Tuning a nanobody against a mycolicibacterial protein

The starting design is a 121-residue nanobody (VHH) that lies across the strands of its target, a DUF4242 domain-containing protein from Mycolicibacterium. Every structure and outcome here comes from computation, and none is measured in an assay.

Target sequence: MSNTALGDSCYLVEWYRREVTARPLDETVAKLDSAIEAMRAEGSAVRLLVALTARSDQVLYSVFAASSPDAVRQACERAGLPVERLTAGIEISHDMRAVSQ

Starting nanobody: QVQLQESGGGLEQPGGSLRLSCATSGVILNAFLLGWYRQAPGKQRELVATFIMGRFIIYADFVEGRFTISRDNAKNTVYLQMNGLRPEDTAVYYCHAAVPNGGGDDLTTYWGQGTQVTVSS

This is the structural model for those sequences.
């Protein structure tokens, strides 16, 4: 990891509203990808790492890598998917993955 | 099939500590999420802390550095160390895993039975 580390921070976004969770995941991912590409063309560093649905719990999860939570919120807004829950996280170092706290 | 069993809840004073354990059985190495949610009476279940894809740790904002998630892969156990407990932390705490179900974009979720944490006011 360099000193100018990319958005090493990750962001978990959760959507619970039925109008989001009931839609085909492919459609939702396409909207997010389109927003992210537009933002990247404007110089914003946002990437969608994964999106997965837990249908039994009626929740859509997405994980983003980004420089700030505002960038994630903006991508979601542009995609027509206002964030419901956004939680910032950090990438586990190699040493942390091997060690119990 | 995956089974999750929590322990370590109880009654504590404000400022006190508790350590929750979740014994897991089954295949959790490829879990998308593995961690803890909580639910207080009359409230929605909410994320407390989780590992994501084995690469990231997430803590909810309300944790404010007071809780630490960890795991012991040899024992198939996930822990939540809870320090600086507050009355607002009173809830049932659930161990949670979300595992890809092989077909692509969907998850199978597993929940423990829950362990009660009560912090007196």
């Amino acid at each position: 990891m360099s000193n100018t580390a990319l958005g090493d921070s990750c962001y978990l976004v959760e959507w619970y509203r039925r109008e989001v969770t009931a839609r085909p995941l492919d459609e939702t991912v396409a909207k997010l990808d389109s927003a992210i590409e537009a933002m990247r063309a404007e110089g914003s560093a946002v990437r969608l790492l994964v999106a997965l649905t837990a249908r039994s719990d009626q929740v859509l999860y997405s994980v983003f890598a980004a420089s700030s939570p505002d960038a994630v919120r903006q991508a979601c807004e542009r995609a027509g998917l206002p964030v419901e829950r956004l939680t910032a996280g950090i990438e586990i170092s190699h040493d942390m993955r091997a060690v119990s706290q | 099939q995956v089974q999750l069993q929590e322990s370590g809840g109880g009654l504590e004073q404000p400022g006190g500590s508790l350590r929750l354990s979740c014994a897991t059985s089954g295949v959790i190495l490829n879990a998308f999420l593995l961690g803890w949610y909580r639910q207080a009476p009359g409230k929605q279940r909410e994320l407390v802390a989780t590992f994501i894809m084995g690469r990231f740790i997430i803590y909810a904002d309300f944790v404010e550095g007071r809780f630490t998630i960890s795991r012991d892969n040899a024992k198939n156990t996930v822990y939540l160390q809870m320090n600086g407990l507050r009355p607002e932390d009173t809830a049932v705490y659930y161990c949670h895993a979300a595992v890809p179900n092989g077909g692509g974009d969907d998850l199978t979720t597993y929940w423990g039975q829950g362990t009660q944490v009560t912090v007196s006011s």

Numbering runs sequentially along each chain and follows no antibody scheme. In the binder's CDR1, F32 and L33 rest against target Y61. CDR2 covers target C10 and L12 and forms backbone hydrogen bonds with I90 and I92. CDR3 pairs with the backbone of target T53, while binder T109 and framework W111 hydrogen-bond to target D57. Each step edits the current lead, which at first is this design.

What happens with D to N at position 105, in CDR3?

Prediction: Predicted affinity is about the same, and the edit is not kept. Both residues touch target L25 and bond to the T53 backbone. Asparagine removes a negative charge near target D26 and adds contact with L52, but neither change seems to matter much.

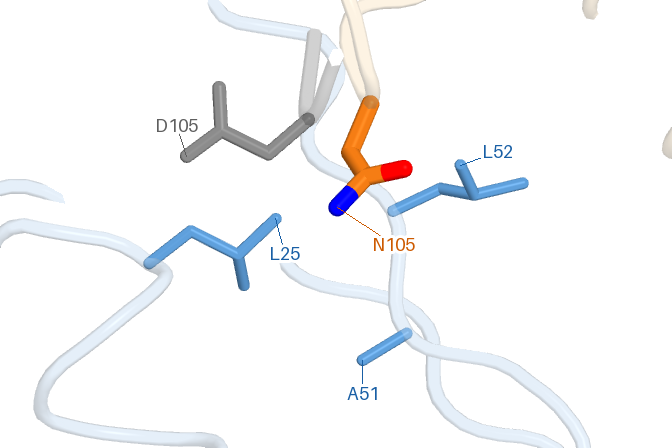
D to N at position 105 near target L25, A51 and L52, with the old side chain gray, the new one orange and target residues blue. Only one of the repeated predictions is pictured each time, with dashes for its possible hydrogen bonds; some don't hold up in repeat predictions, and the text doesn't count them.

What about R to Y at position 55 and Y to V at 59 in CDR2, with H to R at 96 and D to Q at 106 in CDR3?

Prediction: Predicted affinity falls sharply. In the current lead, binder R55 bonds to the backbone of target I92, and the other edited residues only graze the target. The variant has no reliable placement, so contacts do not explain the loss.

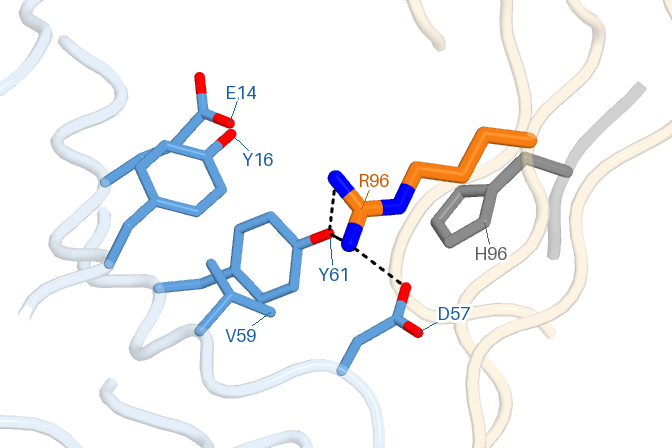
H to R at position 96, with target E14, Y16, D57 and Y61.

How does L to W at position 33, in CDR1, fare?

Prediction: Predicted affinity is far lower. Leucine rests against target Y61, whereas tryptophan leaves the binding arrangement uncertain. Its large, rigid rings may not fit the space beside that tyrosine.

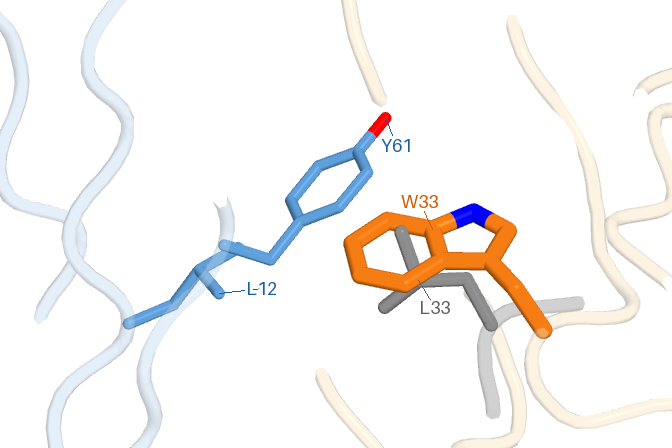
L to W at position 33, beside target L12 and Y61.

What follows from R to K at position 55 and I to N at 58 in CDR2, plus L to Y at 107 and T to S at 109 in CDR3?

Prediction: A large fall in predicted affinity follows, with no dependable model of the complex. Binder I58 normally covers target C10 and L12, L107 nestles against target L52 and Y61, and T109 bonds to target S56 and D57. Polar groups may be costly on the hydrophobic patches, though no single edit can be blamed.

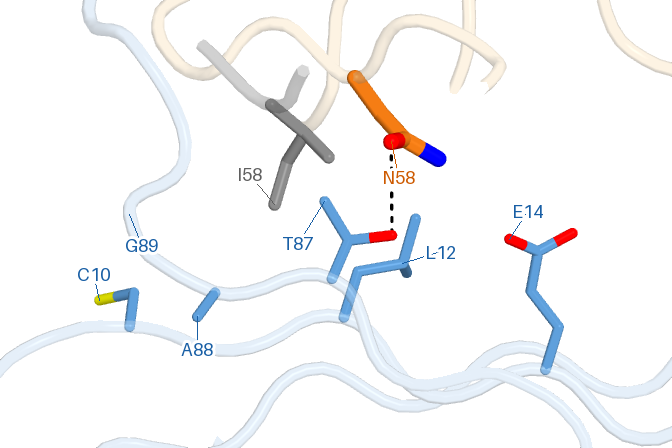
I to N at position 58, among target C10, L12, E14 and T87.

Does F to Y at position 56, in CDR2, change the picture?

Prediction: Predicted affinity holds roughly steady, so the starting design stays. Tyrosine keeps the contacts with target C10, I90 and E91 and loses the one with L49. The added hydroxyl appears tolerated but brings no clear benefit.

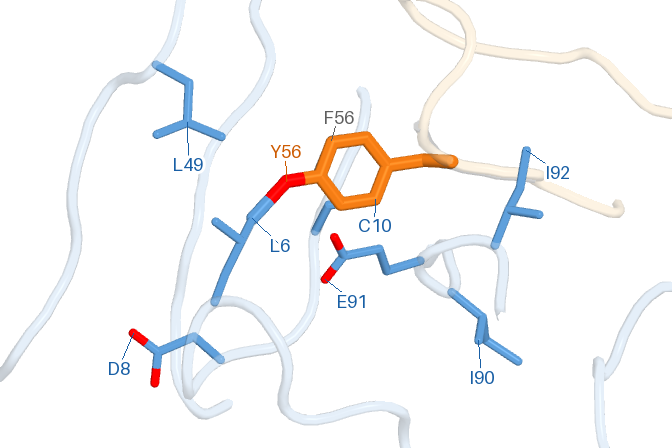
F to Y at position 56, near target C10, L49, I90 and E91.

What comes of L to S at position 33 in CDR1, F to L at 51 in CDR2, and D to L at 105 and D to N at 106 in CDR3?

Prediction: Predicted affinity is much lower. Before the edits, binder L33, F51 and D105 lean on target Y61, I92 and L25 respectively, while D106 contributes little contact. Afterwards the nanobody cannot be placed with confidence. Shrinking the hydrophobic side chains at 33 and 51 is one possible cause.

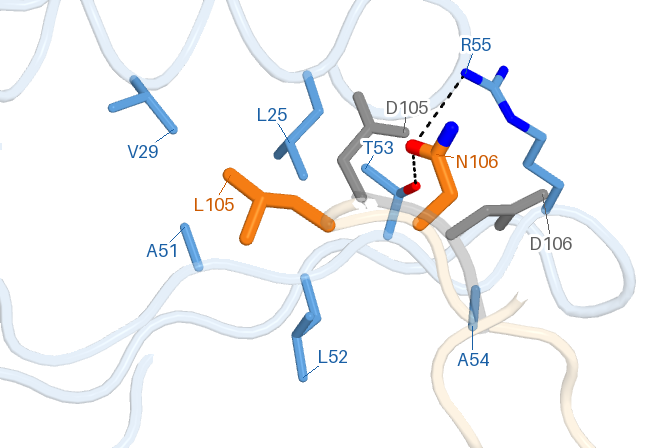
D to L at position 105 and D to N at 106, with target L25, T53 and R55.

And F to W at position 56, I to L at 57 and I to H at 58 in CDR2, alongside L to Y at 107 in CDR3?

Prediction: Predicted affinity falls steeply. The original CDR2 stretch lies along target C10 and the loop around I90, and binder L107 sits against target L52 and Y61. The new contacts cannot be read reliably. Bulkier rings could crowd either site, but their effects are not separated here.

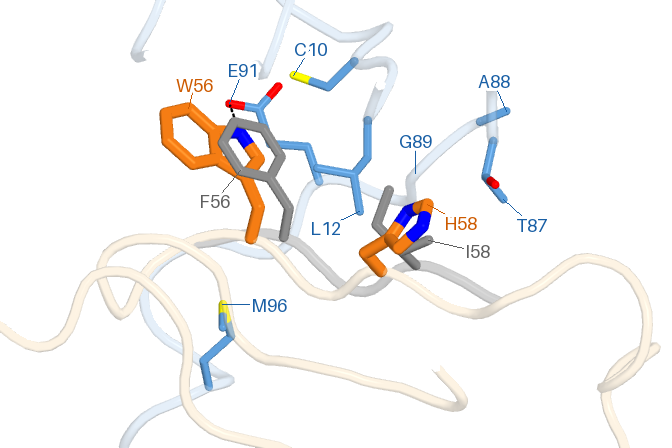
F to W at position 56 and I to H at 58, near target C10, L12, T87 and E91.

What is the effect of R to V at position 55, F to M at 56 and I to M at 58 in CDR2, with D to E at 106 in CDR3?

Prediction: Predicted affinity rises greatly, and this variant becomes the current lead. Binder D106 only brushes target R55, but glutamate, one carbon longer, forms a salt bridge with it. Binder M58 keeps the isoleucine's contacts and adds target Y11. Meanwhile, V55 lacks the earlier backbone bond to target I92, and M56 retains only target C10 among the phenylalanine's partners. Elsewhere, binder F32 gains target L12 and Y59 gains target I90, while F32 and M53 draw away from target V50. The salt bridge is a plausible contributor, but the gain belongs to the edits as a group.

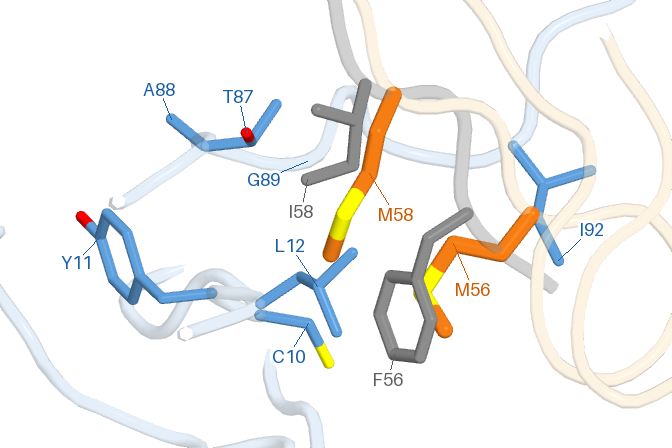
I to M at position 58 and F to M at 56, with target C10, Y11, L12 and T87.

Where does D to G at position 105, in CDR3, take the design?

Prediction: Predicted affinity is lower, so aspartate stays. Glycine preserves the backbone pairing with target T53 but has no side chain to meet L25. Binder M56 also loses target C10, and T109 its bond to target S56. Since asparagine is tolerated in the starting design, this position probably needs a side chain, for packing or loop stiffness, more than a charge.

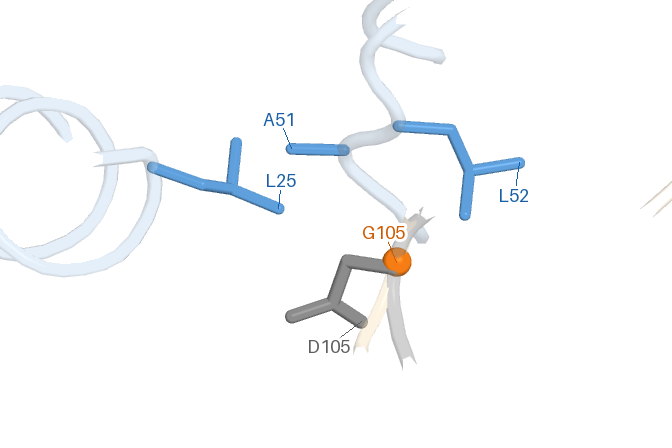
D to G at position 105, beside target L25, A51 and L52.

How about F to M at position 32 in CDR1, I to K at 57 in CDR2, and D to L at 105 and T to R at 109 in CDR3?

Prediction: The result is far lower predicted affinity and an unresolved binding arrangement. In the current lead, binder F32 fills a patch of target L12, L52, Y61 and V63, I57 and D105 make backbone bonds, and T109 bonds to target D57. Losing the ring or adding long, charged side chains could each disturb that fit.

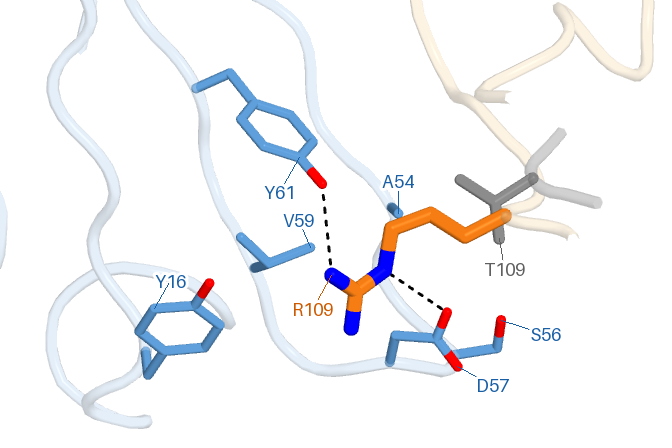
T to R at position 109, near target Y16, S56, D57 and Y61.

What do L to W at position 33 in CDR1, Y to S at 59 in CDR2, and D to A at 105 and L to N at 107 in CDR3 do together?

Prediction: Predicted affinity falls a long way. The replaced residues touch target Y61, I90, L25 and L52, among others, and no trustworthy complex emerges with their replacements. Tryptophan at 33 is damaging alone in the starting design, so it may be enough to explain this result.

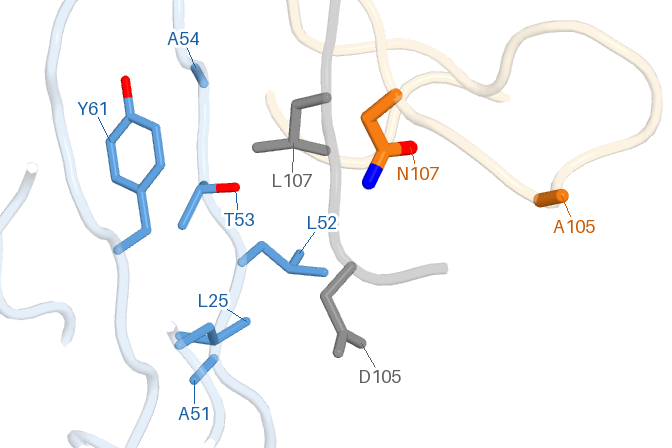
L to N at position 107 and D to A at 105, overlaid on the earlier pose near target L25, L52, T53 and Y61.

What if M to L at position 53 and I to L at 57 in CDR2 join E to A at 106 and L to F at 107 in CDR3?

Prediction: This combination has much lower predicted affinity. Binder M53 scarcely reaches the target beforehand, and I57 bonds through its backbone. The variant's placement is uncertain, but alanine cannot keep the salt bridge to target R55, and phenylalanine may overfill the leucine's site by target Y61. Any of the edits could contribute.

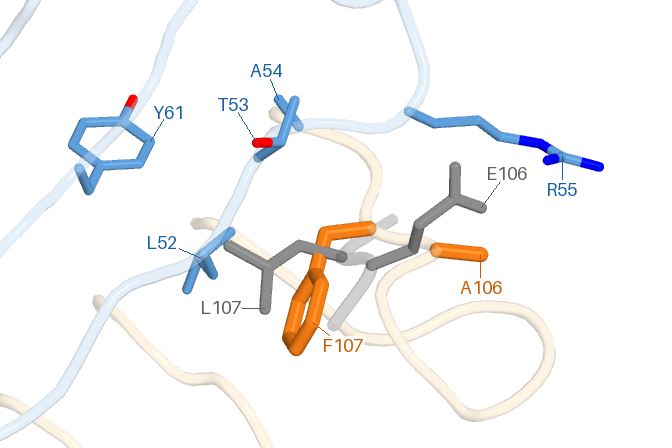
L to F at position 107 and E to A at 106, with target L52, R55 and Y61.

How does the design respond to M to A at position 58, in CDR2?

Prediction: Predicted affinity is higher, and the edit joins the current lead. Methionine spans target C10 to L12 and T87 to G89, while alanine touches only T87. However, binder L33 now reaches target L12 and M56 reaches target I90, which binder Y59 releases. A small side chain may let its neighbours settle better, so broader contact at one position need not improve the whole interface.

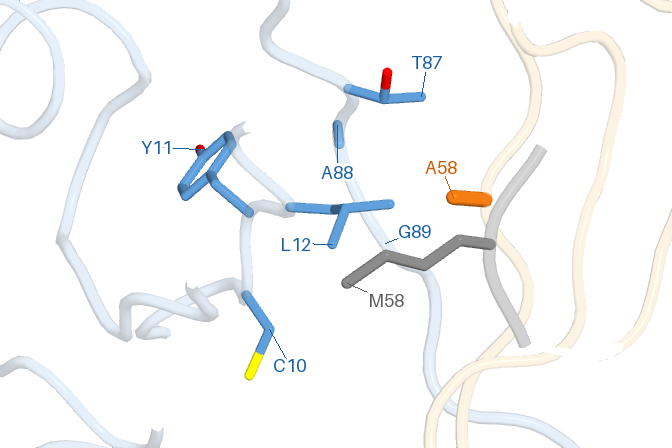
M to A at position 58, among target C10, L12, T87 and G89.

What does T to H at position 109, in CDR3, bring?

Prediction: It brings a steep fall in predicted affinity. Threonine sits against target D57 and hydrogen-bonds to it, whereas the histidine variant finds no convincing placement. A short hydroxyl side chain suits a nearby carboxylate, and the larger ring probably cannot reproduce that geometry.

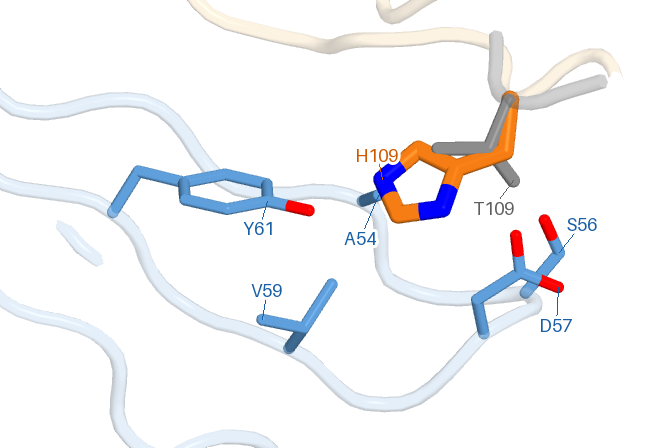
T to H at position 109, beside target S56, D57 and Y61.

What happens with M to F at position 53, in CDR2?

Prediction: Predicted affinity is essentially unchanged, and methionine stays. Contact shifts from target V63 to V50, while binder F32 loses target L12 and A58 loses target T87. Either hydrophobic side chain seems acceptable beside these valines.

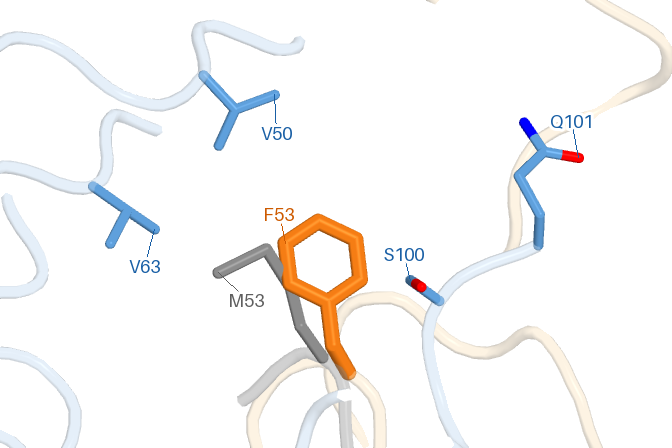
M to F at position 53, near target V50 and V63.

How does A to S at position 31, in CDR1, compare?

Prediction: Predicted affinity stays about level, and the edit is not carried forward. Neither residue makes lasting contact with the target, so the hydroxyl likely has no partner there.

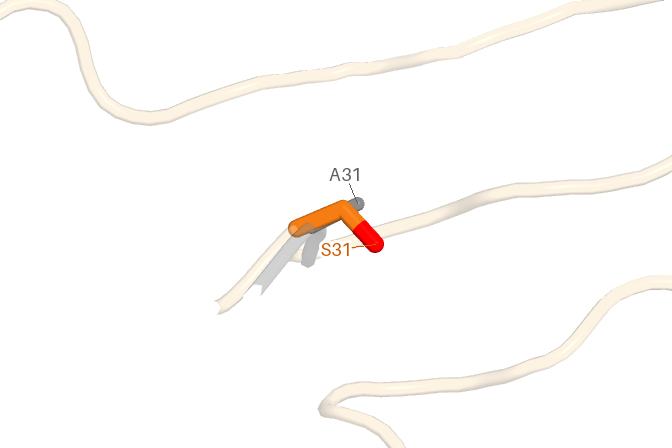
A to S at position 31, with no target residue close enough to draw.

What about I to E at position 52, in CDR2?

Prediction: Predicted affinity is far lower. Isoleucine lies against target L12, and with glutamate the complex is no longer modelled reliably. Burying a charge against this hydrophobic surface is the likely cost.

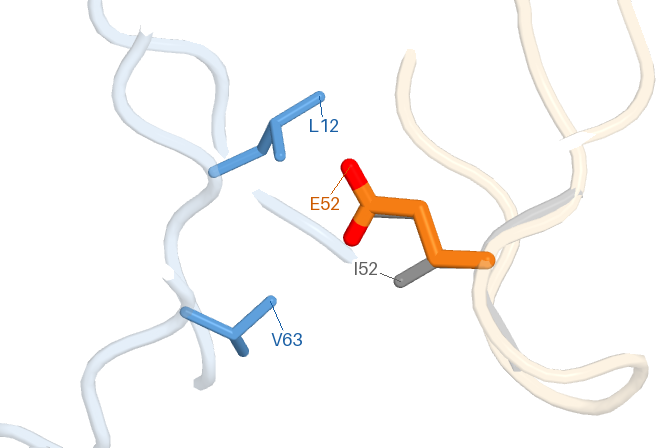
I to E at position 52, overlaid on the earlier pose beside target L12 and V63.

The best design overall carries R to V at position 55, F to M at 56, I to A at 58 and D to E at 106. Its predicted affinity is far higher than the starting design's, and its interface is modelled with confidence.

Final nanobody: QVQLQESGGGLEQPGGSLRLSCATSGVILNAFLLGWYRQAPGKQRELVATFIMGVMIAYADFVEGRFTISRDNAKNTVYLQMNGLRPEDTAVYYCHAAVPNGGGDELTTYWGQGTQVTVSS

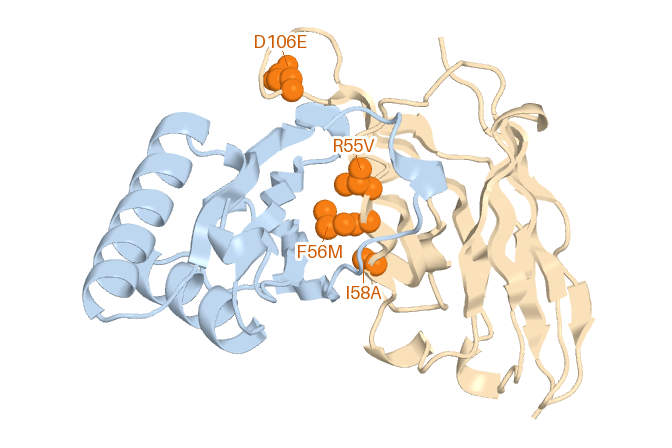
The whole final complex, with the target pale blue, the binder pale orange and side chains that differ from the start as orange spheres.

Against this target, the predictions favor a hydrophobic core of binder F32, L33, I52 and L107 over target L12, L52, Y61 and V63. Backbone hydrogen bonds flank it, joining binder positions 55 and 57 to target I92 and I90, and binder 105 and 107 to target T53. They also favor a compact threonine at 109 which, with framework W111, bonds to target D57.

At binder position 58, small alanine is preferred to methionine. Position 105 accepts aspartate or asparagine, and 53 accepts methionine or phenylalanine. Valine at 55, methionine at 56 and a glutamate at 106 that reaches target R55 are favored as a set, with their separate contributions unknown. The predictions argue most clearly against tryptophan at 33, a negative charge at 52, histidine at 109 and, less severely, glycine at 105.